Client: The target is a Cupin type-2 domain-containing protein.

Target sequence: MNAHLIPLAENAGVPNNPQLPARRYPSALKGQSAAQVRDHLKARDWFGSWTGQIYNFHHYHSHAHEVIVVLRGQAGVILGGAGGPELSVGEGDVLLIPAGVGHCSLHHSADFQIMGAYAAGRSWDICRPEDTDLAWARARIAEVPDWVQEPV

Starting minibinder: QALERARSEALWERLSSKFHQQLQELMELQGQYREKFGRSSARQRPRMQQFARLFHELGRAFDDEDEAAQEYYRQQLEELAEEIVEEFDRLLSQ

Structure prediction before any mutation:
């Protein structure tokens, strides 16, 4: 599977991840049901799945790597904090969002839905740049083990 | 077995959508607090992180097909959300 690597330096109060780029896998899981996507992710060591939306405020997870799979619809997503790269995502697209990498939705279709999950099923938090000490976040991010397998 | 799995998946889709939206609503209340007082509520921040942890544990309980844990975390999430909202209502009405 051809991943598009998106390296992200610290930006706009978001630490991002200087060691691990975000990854995009276009249409990698297109045509699969939520149950099929969940089974696929679990088989590759990604657990704690949920369905929902990408929040419309910038946030990151200080202690877990996240994968997001678009189940239906489409959205505009910004990575890496205010002024960071913008992506258009649609059904079957997969985003690997390393610990520390900021993300939020800019807009989405009415039917937009994603599945999120976490490498090794690690517990996650919600960090916002306005509420989180940057040095604390960097230290937590540095403790996160690498994922065992890519999500696709 | 297939019917049980389908029912469990449907239940999790409903619950995850509910609590995912509820967390967004709690974060919006924190934003209203920040607008009024110049900073986020330091008291409410760890409770919102607790909500996120419980939501994650609920998802893991569905991964593990552990019905008792599912019920426990669902109840904890509902109680905690109510507490957070009640306190924000008090603080924002001052």
């Amino acid at each position: 599977m051809n991943a598009h690597l998106i390296p992200l330096a610290e930006n706009a109060g978001v630490p991002n991840n200087p060691q691990l780029p975000a990854r995009r896998y276009p249409s990698a899981l297109k045509g699969q049901s939520a149950a099929q996507v969940r089974d696929h992710l679990k088989a590759r060591d990604w657990f704690g799945s949920w369905t929902g939306q990408i929040y419309n405020f910038h946030h990151y997870h200080s202690h877990a790597h996240e994968v997001i799979v678009v189940l239906r619809g489409q959205a505009g997503v910004i990575l890496g904090g205010a002024g960071g790269p913008e992506l258009s995502v649609g059904e079957g697209d997969v985003l690997l969002i390393p610990a520390g990498v900021g993300h939020c939705s800019l807009h989405h279709s009415a039917d937009f839905q994603i599945m999120g999950a976490y490498a090794a099923g690690r517990s996650w938090d919600i960090c916002r740049p306005e509420d989180t000490d940057l040095a604390w976040a960097r230290a937590r991010i540095a403790e996160v083990p690498d994922w065992v397998q890519e999500p696709v | 077995q297939a019917l049980e799995r389908a029912r469990s998946e449907a239940l999790w889709e409903r619950l995850s959508s509910k609590f995912h939206q509820q967390l967004q609503e709690l974060m919006e209340l924190q934003g209203q607090y920040r607008e009024k007082f110049g900073r986020s509520s330091a008291r409410q921040r760890p409770r919102m992180q607790q909500f996120a942890r419980l939501f994650h544990e609920l998802g893991r309980a569905f991964d593990d097909e552990d019905e008792a844990a599912q019920e426990y975390y669902r109840q904890q999430l509902e109680e905690l959300a109510e507490e957070i909202v009640e306190e924000f209502d008090r603080l924002l009405s001052q």

Consultant: All structures and binding effects here are model predictions, and none is an experimental finding.

Client: What happens in the first round, with the binder's serine 17 changed to asparagine?

Consultant: It ranks better and becomes the baseline. Ser17, in the first helix, only grazes the target's Thr51. Asparagine hydrogen bonds to Thr51, Gln113 and the Gly52 backbone. Its longer side chain, which can both donate and accept hydrogen bonds, probably reaches polar partners that serine cannot.

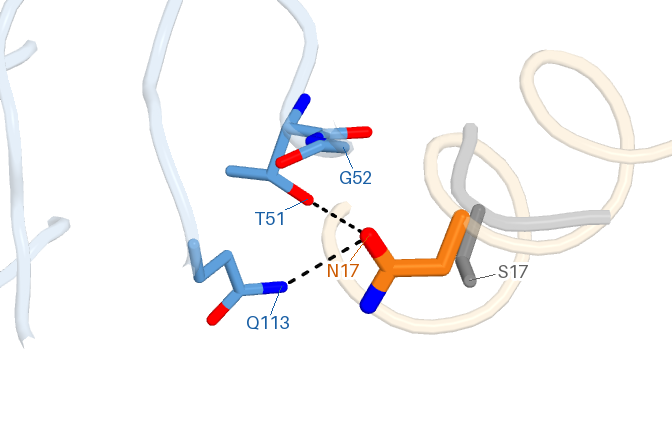
Serine 17 to asparagine beside target Thr51, Gly52 and Gln113, with the old side chain gray, the new one orange and target residues blue. Each close-up shows one of several predicted models, with close polar atoms joined by dashes; the text goes by what most predictions agree on, which may be fewer bonds.

Client: And arginine 45 to leucine, in the second helix?

Consultant: The ranking holds about level, so arginine stays. It only brushes the target's Asp131 and Thr132. Leucine rests against Asp131, but a hydrophobic side chain probably gains little from a charged partner.

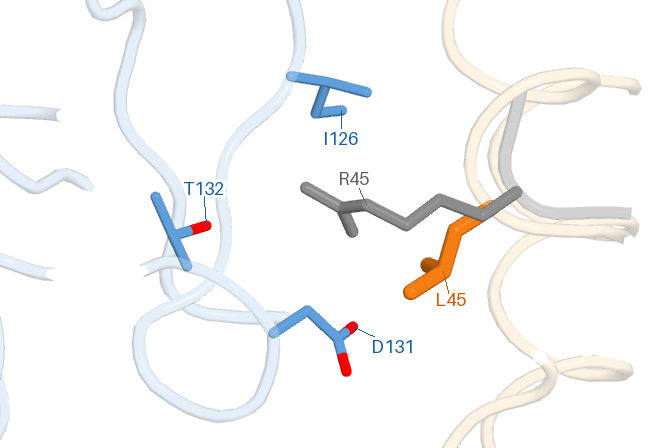
Arginine 45 to leucine, with target Ile126, Asp131 and Thr132.

Client: How does leucine 23 to isoleucine fare?

Consultant: It is predicted to diminish binding, so leucine remains. From the first helix, Leu23 contacts the target's Tyr55, Trp124 and Ile126, whereas isoleucine loses Trp124. The two are equal in size, but isoleucine branches closer to the backbone, which may keep it from reaching that ring.

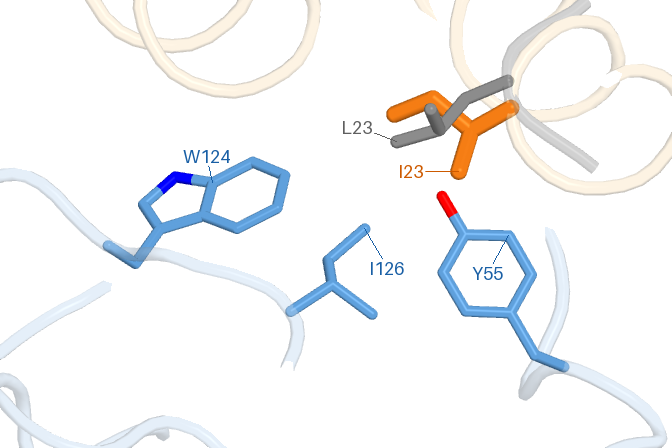
Leucine 23 to isoleucine, with target Tyr55, Trp124 and Ile126.

Client: What about arginine 5 to serine, near the binder's N-terminus?

Consultant: It ranks about the same and is not adopted. Arg5 forms a salt bridge with the target's Asp39, while serine finds no lasting partner. Charge pairs at an interface's edge compete with water, which may explain the lack of a penalty.

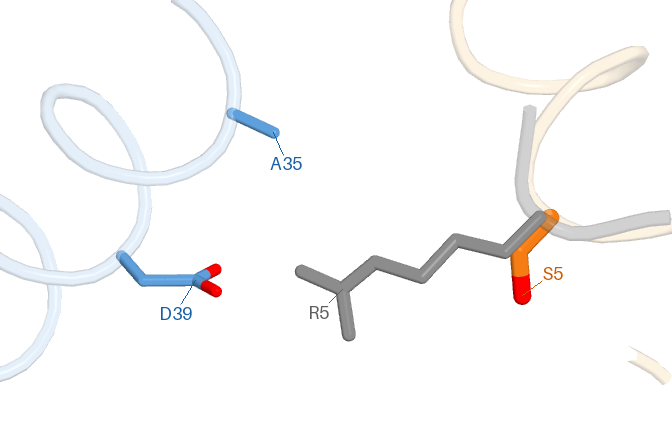
Arginine 5 to serine, with target Ala35 and Asp39.

Client: Does aspartate 63 to glutamate make a difference?

Consultant: Hardly any, so the baseline keeps aspartate. At the end of the second helix, Asp63 contacts the target's Lys42 and Phe47 and hydrogen bonds to the Gly48 backbone. Glutamate gives up Lys42, keeps the others and adds a bond to the Ser49 backbone. The longer acid seems to make an even trade.

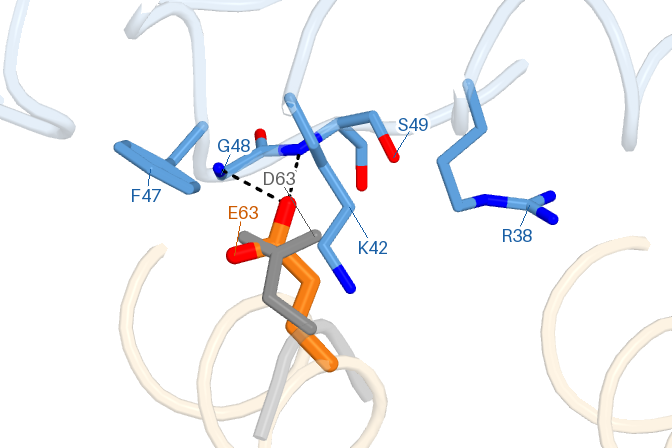
Aspartate 63 to glutamate, with target Arg38, Lys42, Phe47, Gly48 and Ser49.

Client: What does arginine 45 to glycine do?

Consultant: Predicted binding is essentially unchanged, and arginine stays. Glycine loses even the faint contact with the target's Asp131 and Thr132. With arginine, leucine and glycine ranking alike, this side chain appears to contribute little.

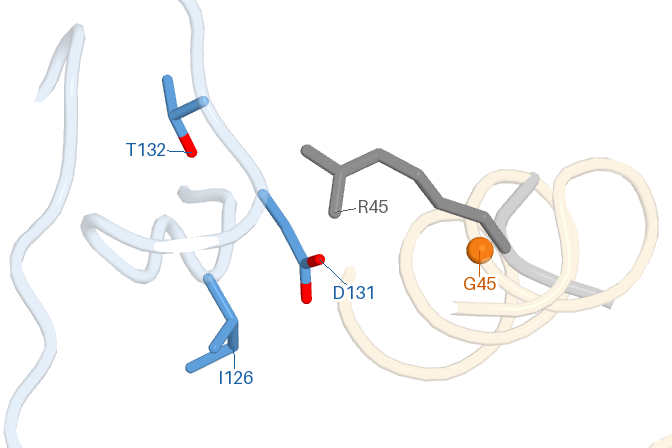
Arginine 45 to glycine, with target Ile126, Asp131 and Thr132.

Client: And tryptophan 12 to valine, in the first helix?

Consultant: It ranks about level, and tryptophan is retained. Trp12 lies against the target's Arg38, Ser49, Trp50, Thr51 and Met115, and hydrogen bonds to the Ser49 backbone. Valine merely skims Arg38. The binder's Glu13 and Asp63 gain hydrogen bonds to target Thr51 and Ser49 respectively, but the contacts do not clearly explain why losing so much costs so little.

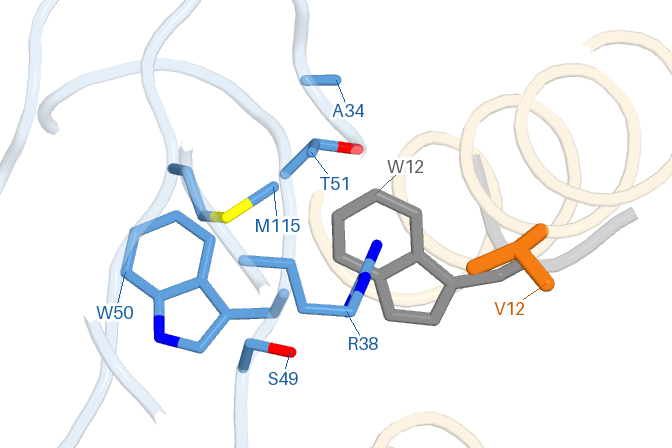
Tryptophan 12 to valine, with target Ala34, Arg38, Ser49, Trp50, Thr51 and Met115.

Client: How does glycine 59 to asparagine compare?

Consultant: It is predicted to boost binding and joins Asn17 in the baseline. Gly59, in the second helix, scarcely meets the target's Gly48 and Ser49, while asparagine settles against both. A compact, neutral side chain plausibly fills a gap beside this loop. Elsewhere, the binder's Glu13 and Asn17 gain backbone hydrogen bonds to target Thr51, though the binder's Glu9 loses its salt bridge to target Arg38.

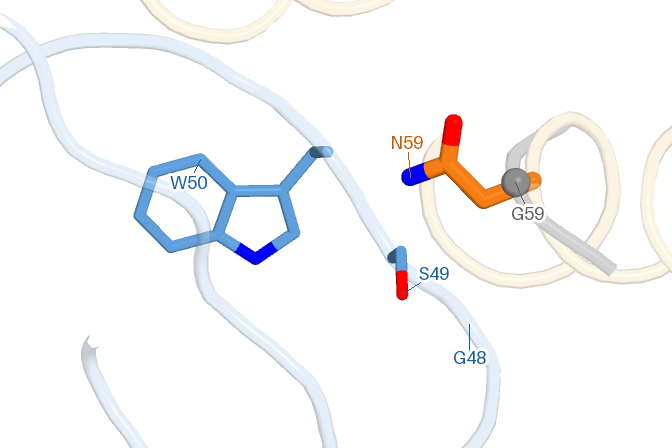
Glycine 59 to asparagine, with target Gly48, Ser49 and Trp50.

Client: What comes of methionine 27 to isoleucine?

Consultant: The ranking scarcely moves, so methionine stays. Both side chains reach from the first helix to the target's Phe57, Ile126 and Arg128. This patch seems to accept a branched hydrophobic residue as readily as a flexible, unbranched one.

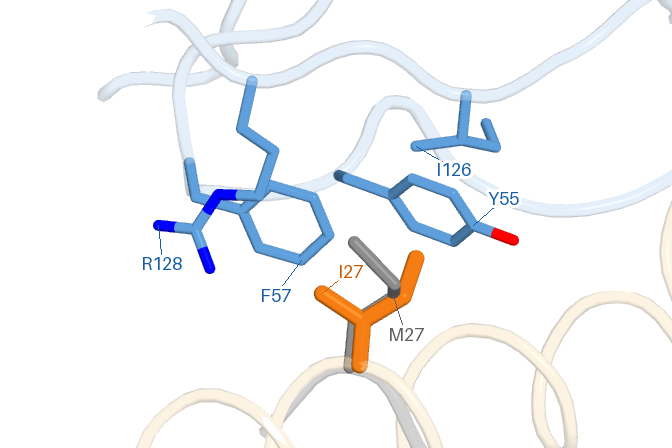
Methionine 27 to isoleucine, with target Tyr55, Phe57, Ile126 and Arg128.

Client: And glutamine 24 to tyrosine, on the same helix?

Consultant: By the model, it is about as likely to bind, and it is not carried forward. Gln24 leans on the target's Tyr55. Tyrosine keeps that contact, spreads onto Asn56 and Phe57, and hydrogen bonds to Asn56. Why the broader footprint brings no advantage is unclear from the contacts.

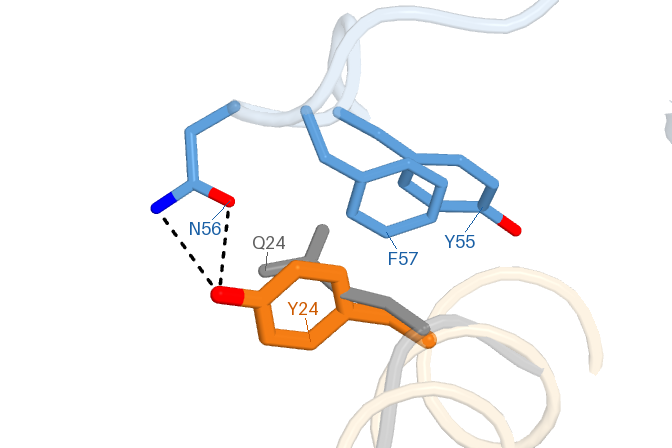
Glutamine 24 to tyrosine, with target Tyr55, Asn56 and Phe57.

Client: What is the result of asparagine 59 to lysine?

Consultant: It ranks far worse, so asparagine remains. Lysine still meets the target's Gly48 but loses Ser49. The binder's Trp12 also parts from target Arg38 and Ser49, and the salt bridge from binder Arg5 to target Asp39 disappears. A long, positively charged side chain may fit poorly where asparagine fits well, unsettling the neighbouring interface.

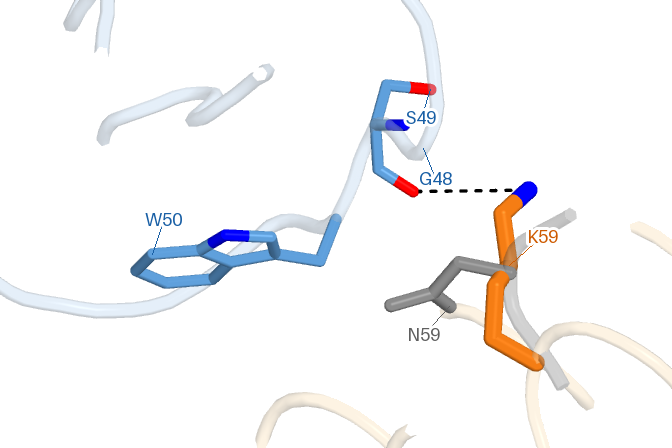
Asparagine 59 to lysine, with target Gly48, Ser49 and Trp50.

Client: How about tryptophan 12 to leucine?

Consultant: There is no appreciable change in rank, and tryptophan stays. Of the ring's partners on the target, leucine keeps only Arg38, while the binder's Glu9 regains contact with target Ala35 and Arg38. Together with valine, this suggests the large ring is dispensable despite its wide footprint.

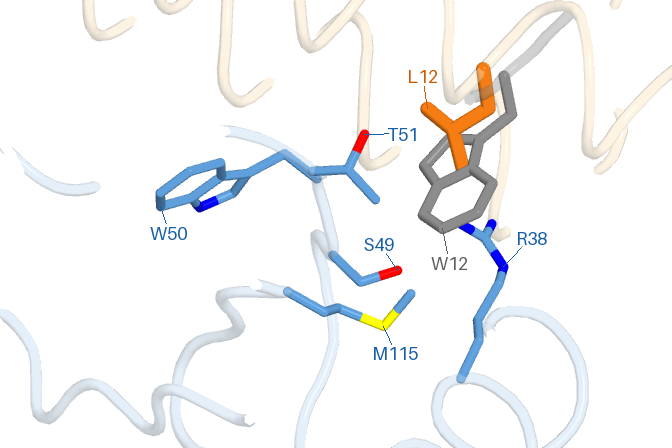
Tryptophan 12 to leucine, with target Arg38, Ser49, Trp50, Thr51 and Met115.

Client: What does the model make of arginine 34 to histidine?

Consultant: It ranks much the same, leaving the baseline as it is. Arg34, late in the first helix, touches the target's Glu130 and forms a salt bridge with Asp131. Histidine, shorter and mostly uncharged, holds neither. As at position 5, an outlying charge pair seems to count for little.

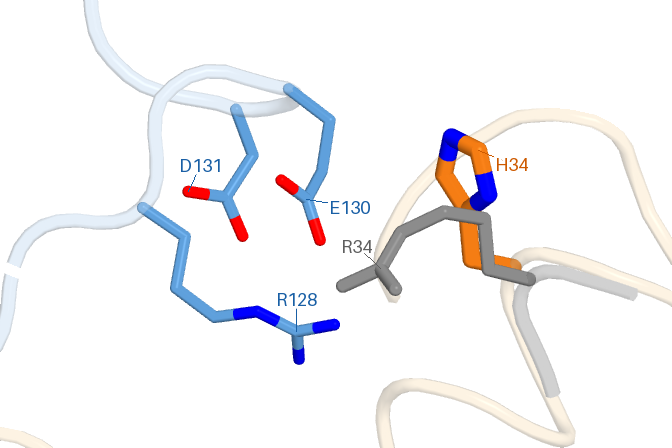
Arginine 34 to histidine, with target Arg128, Glu130 and Asp131.

Client: And methionine 27 to leucine?

Consultant: Predicted binding stays about even, so methionine is kept. Leucine preserves the contacts with the target's Phe57 and Ile126, and meets Arg128 through a backbone hydrogen bond instead of packing. Hydrophobic residues of about this size appear interchangeable here.

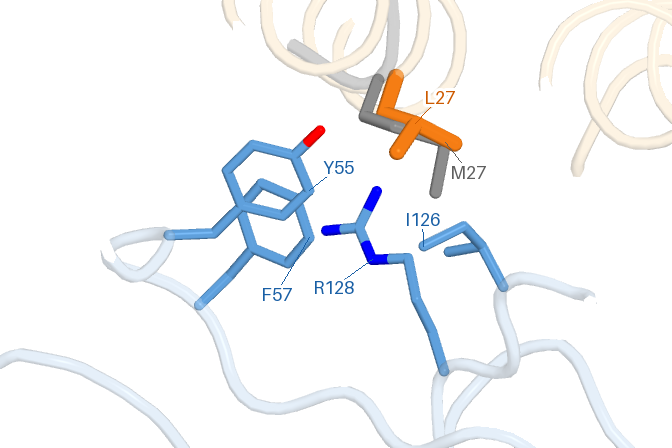
Methionine 27 to leucine, with target Tyr55, Phe57, Ile126 and Arg128.

Client: What happens with glutamate 13 to alanine, in the first helix?

Consultant: It ranks on a par with the baseline and is not adopted. Glu13 hydrogen bonds to the target's Thr51 through its own backbone, and alanine does the same. That bond needs no particular side chain, which probably explains the tolerance.

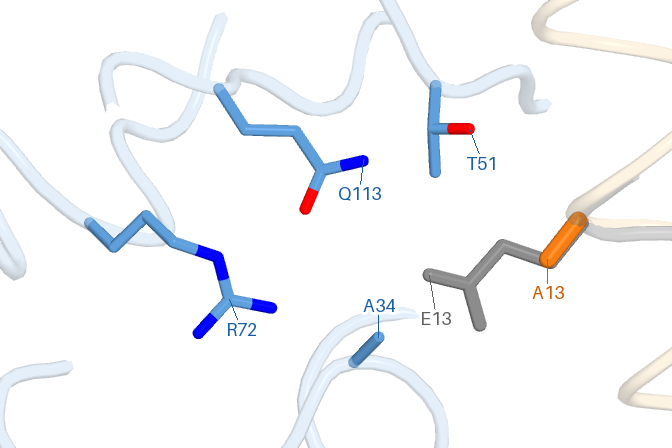
Glutamate 13 to alanine, with target Ala34, Thr51, Arg72 and Gln113.

Client: Which design comes out best overall?

Consultant: The one combining serine 17 to asparagine with glycine 59 to asparagine. It ranks far better than the starting design, and the model is confident in its interface.

Final sequence: QALERARSEALWERLSNKFHQQLQELMELQGQYREKFGRSSARQRPRMQQFARLFHELNRAFDDEDEAAQEYYRQQLEELAEEIVEEFDRLLSQ

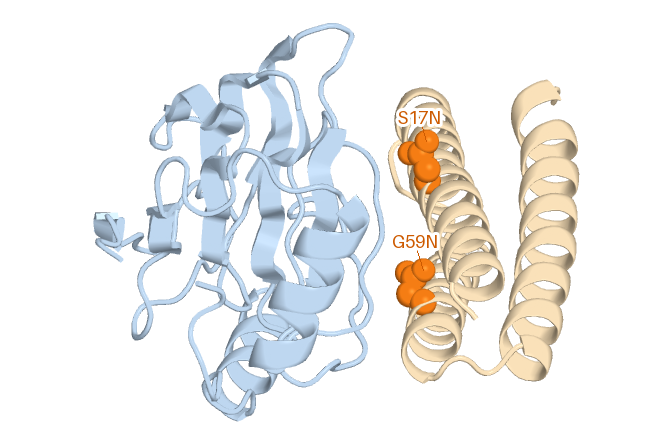
The whole final complex, with the target pale blue, the binder pale orange and the side chains that differ from the start as orange spheres.

Client: So what does this target want from a binder?

Consultant: The predictions favor compact, neutral, polar side chains beside the target's loop from Gly48 to Gly52, specifically asparagine at binder positions 17 and 59. Asn17's exact bonding is uncertain, since the final model shows only its backbone bond to Thr51. They also favor leucine at 23, against the target's Trp124, while methionine, isoleucine and leucine all serve at 27, beside target Phe57 and Ile126.

The binder's His20, Phe55 and His56 make much of the modelled central interface, with their rings against the target's Trp50, Tyr55 and Trp124. No round changes them, so their importance is inferred from contacts alone.

Binder positions 5, 12, 13, 24, 34, 45 and 63 tolerate the substitutions tried, each made singly, so extra contacts or salt bridges do not guarantee stronger predicted binding. What the predictions say to avoid is isoleucine at 23 and, above all, lysine at 59.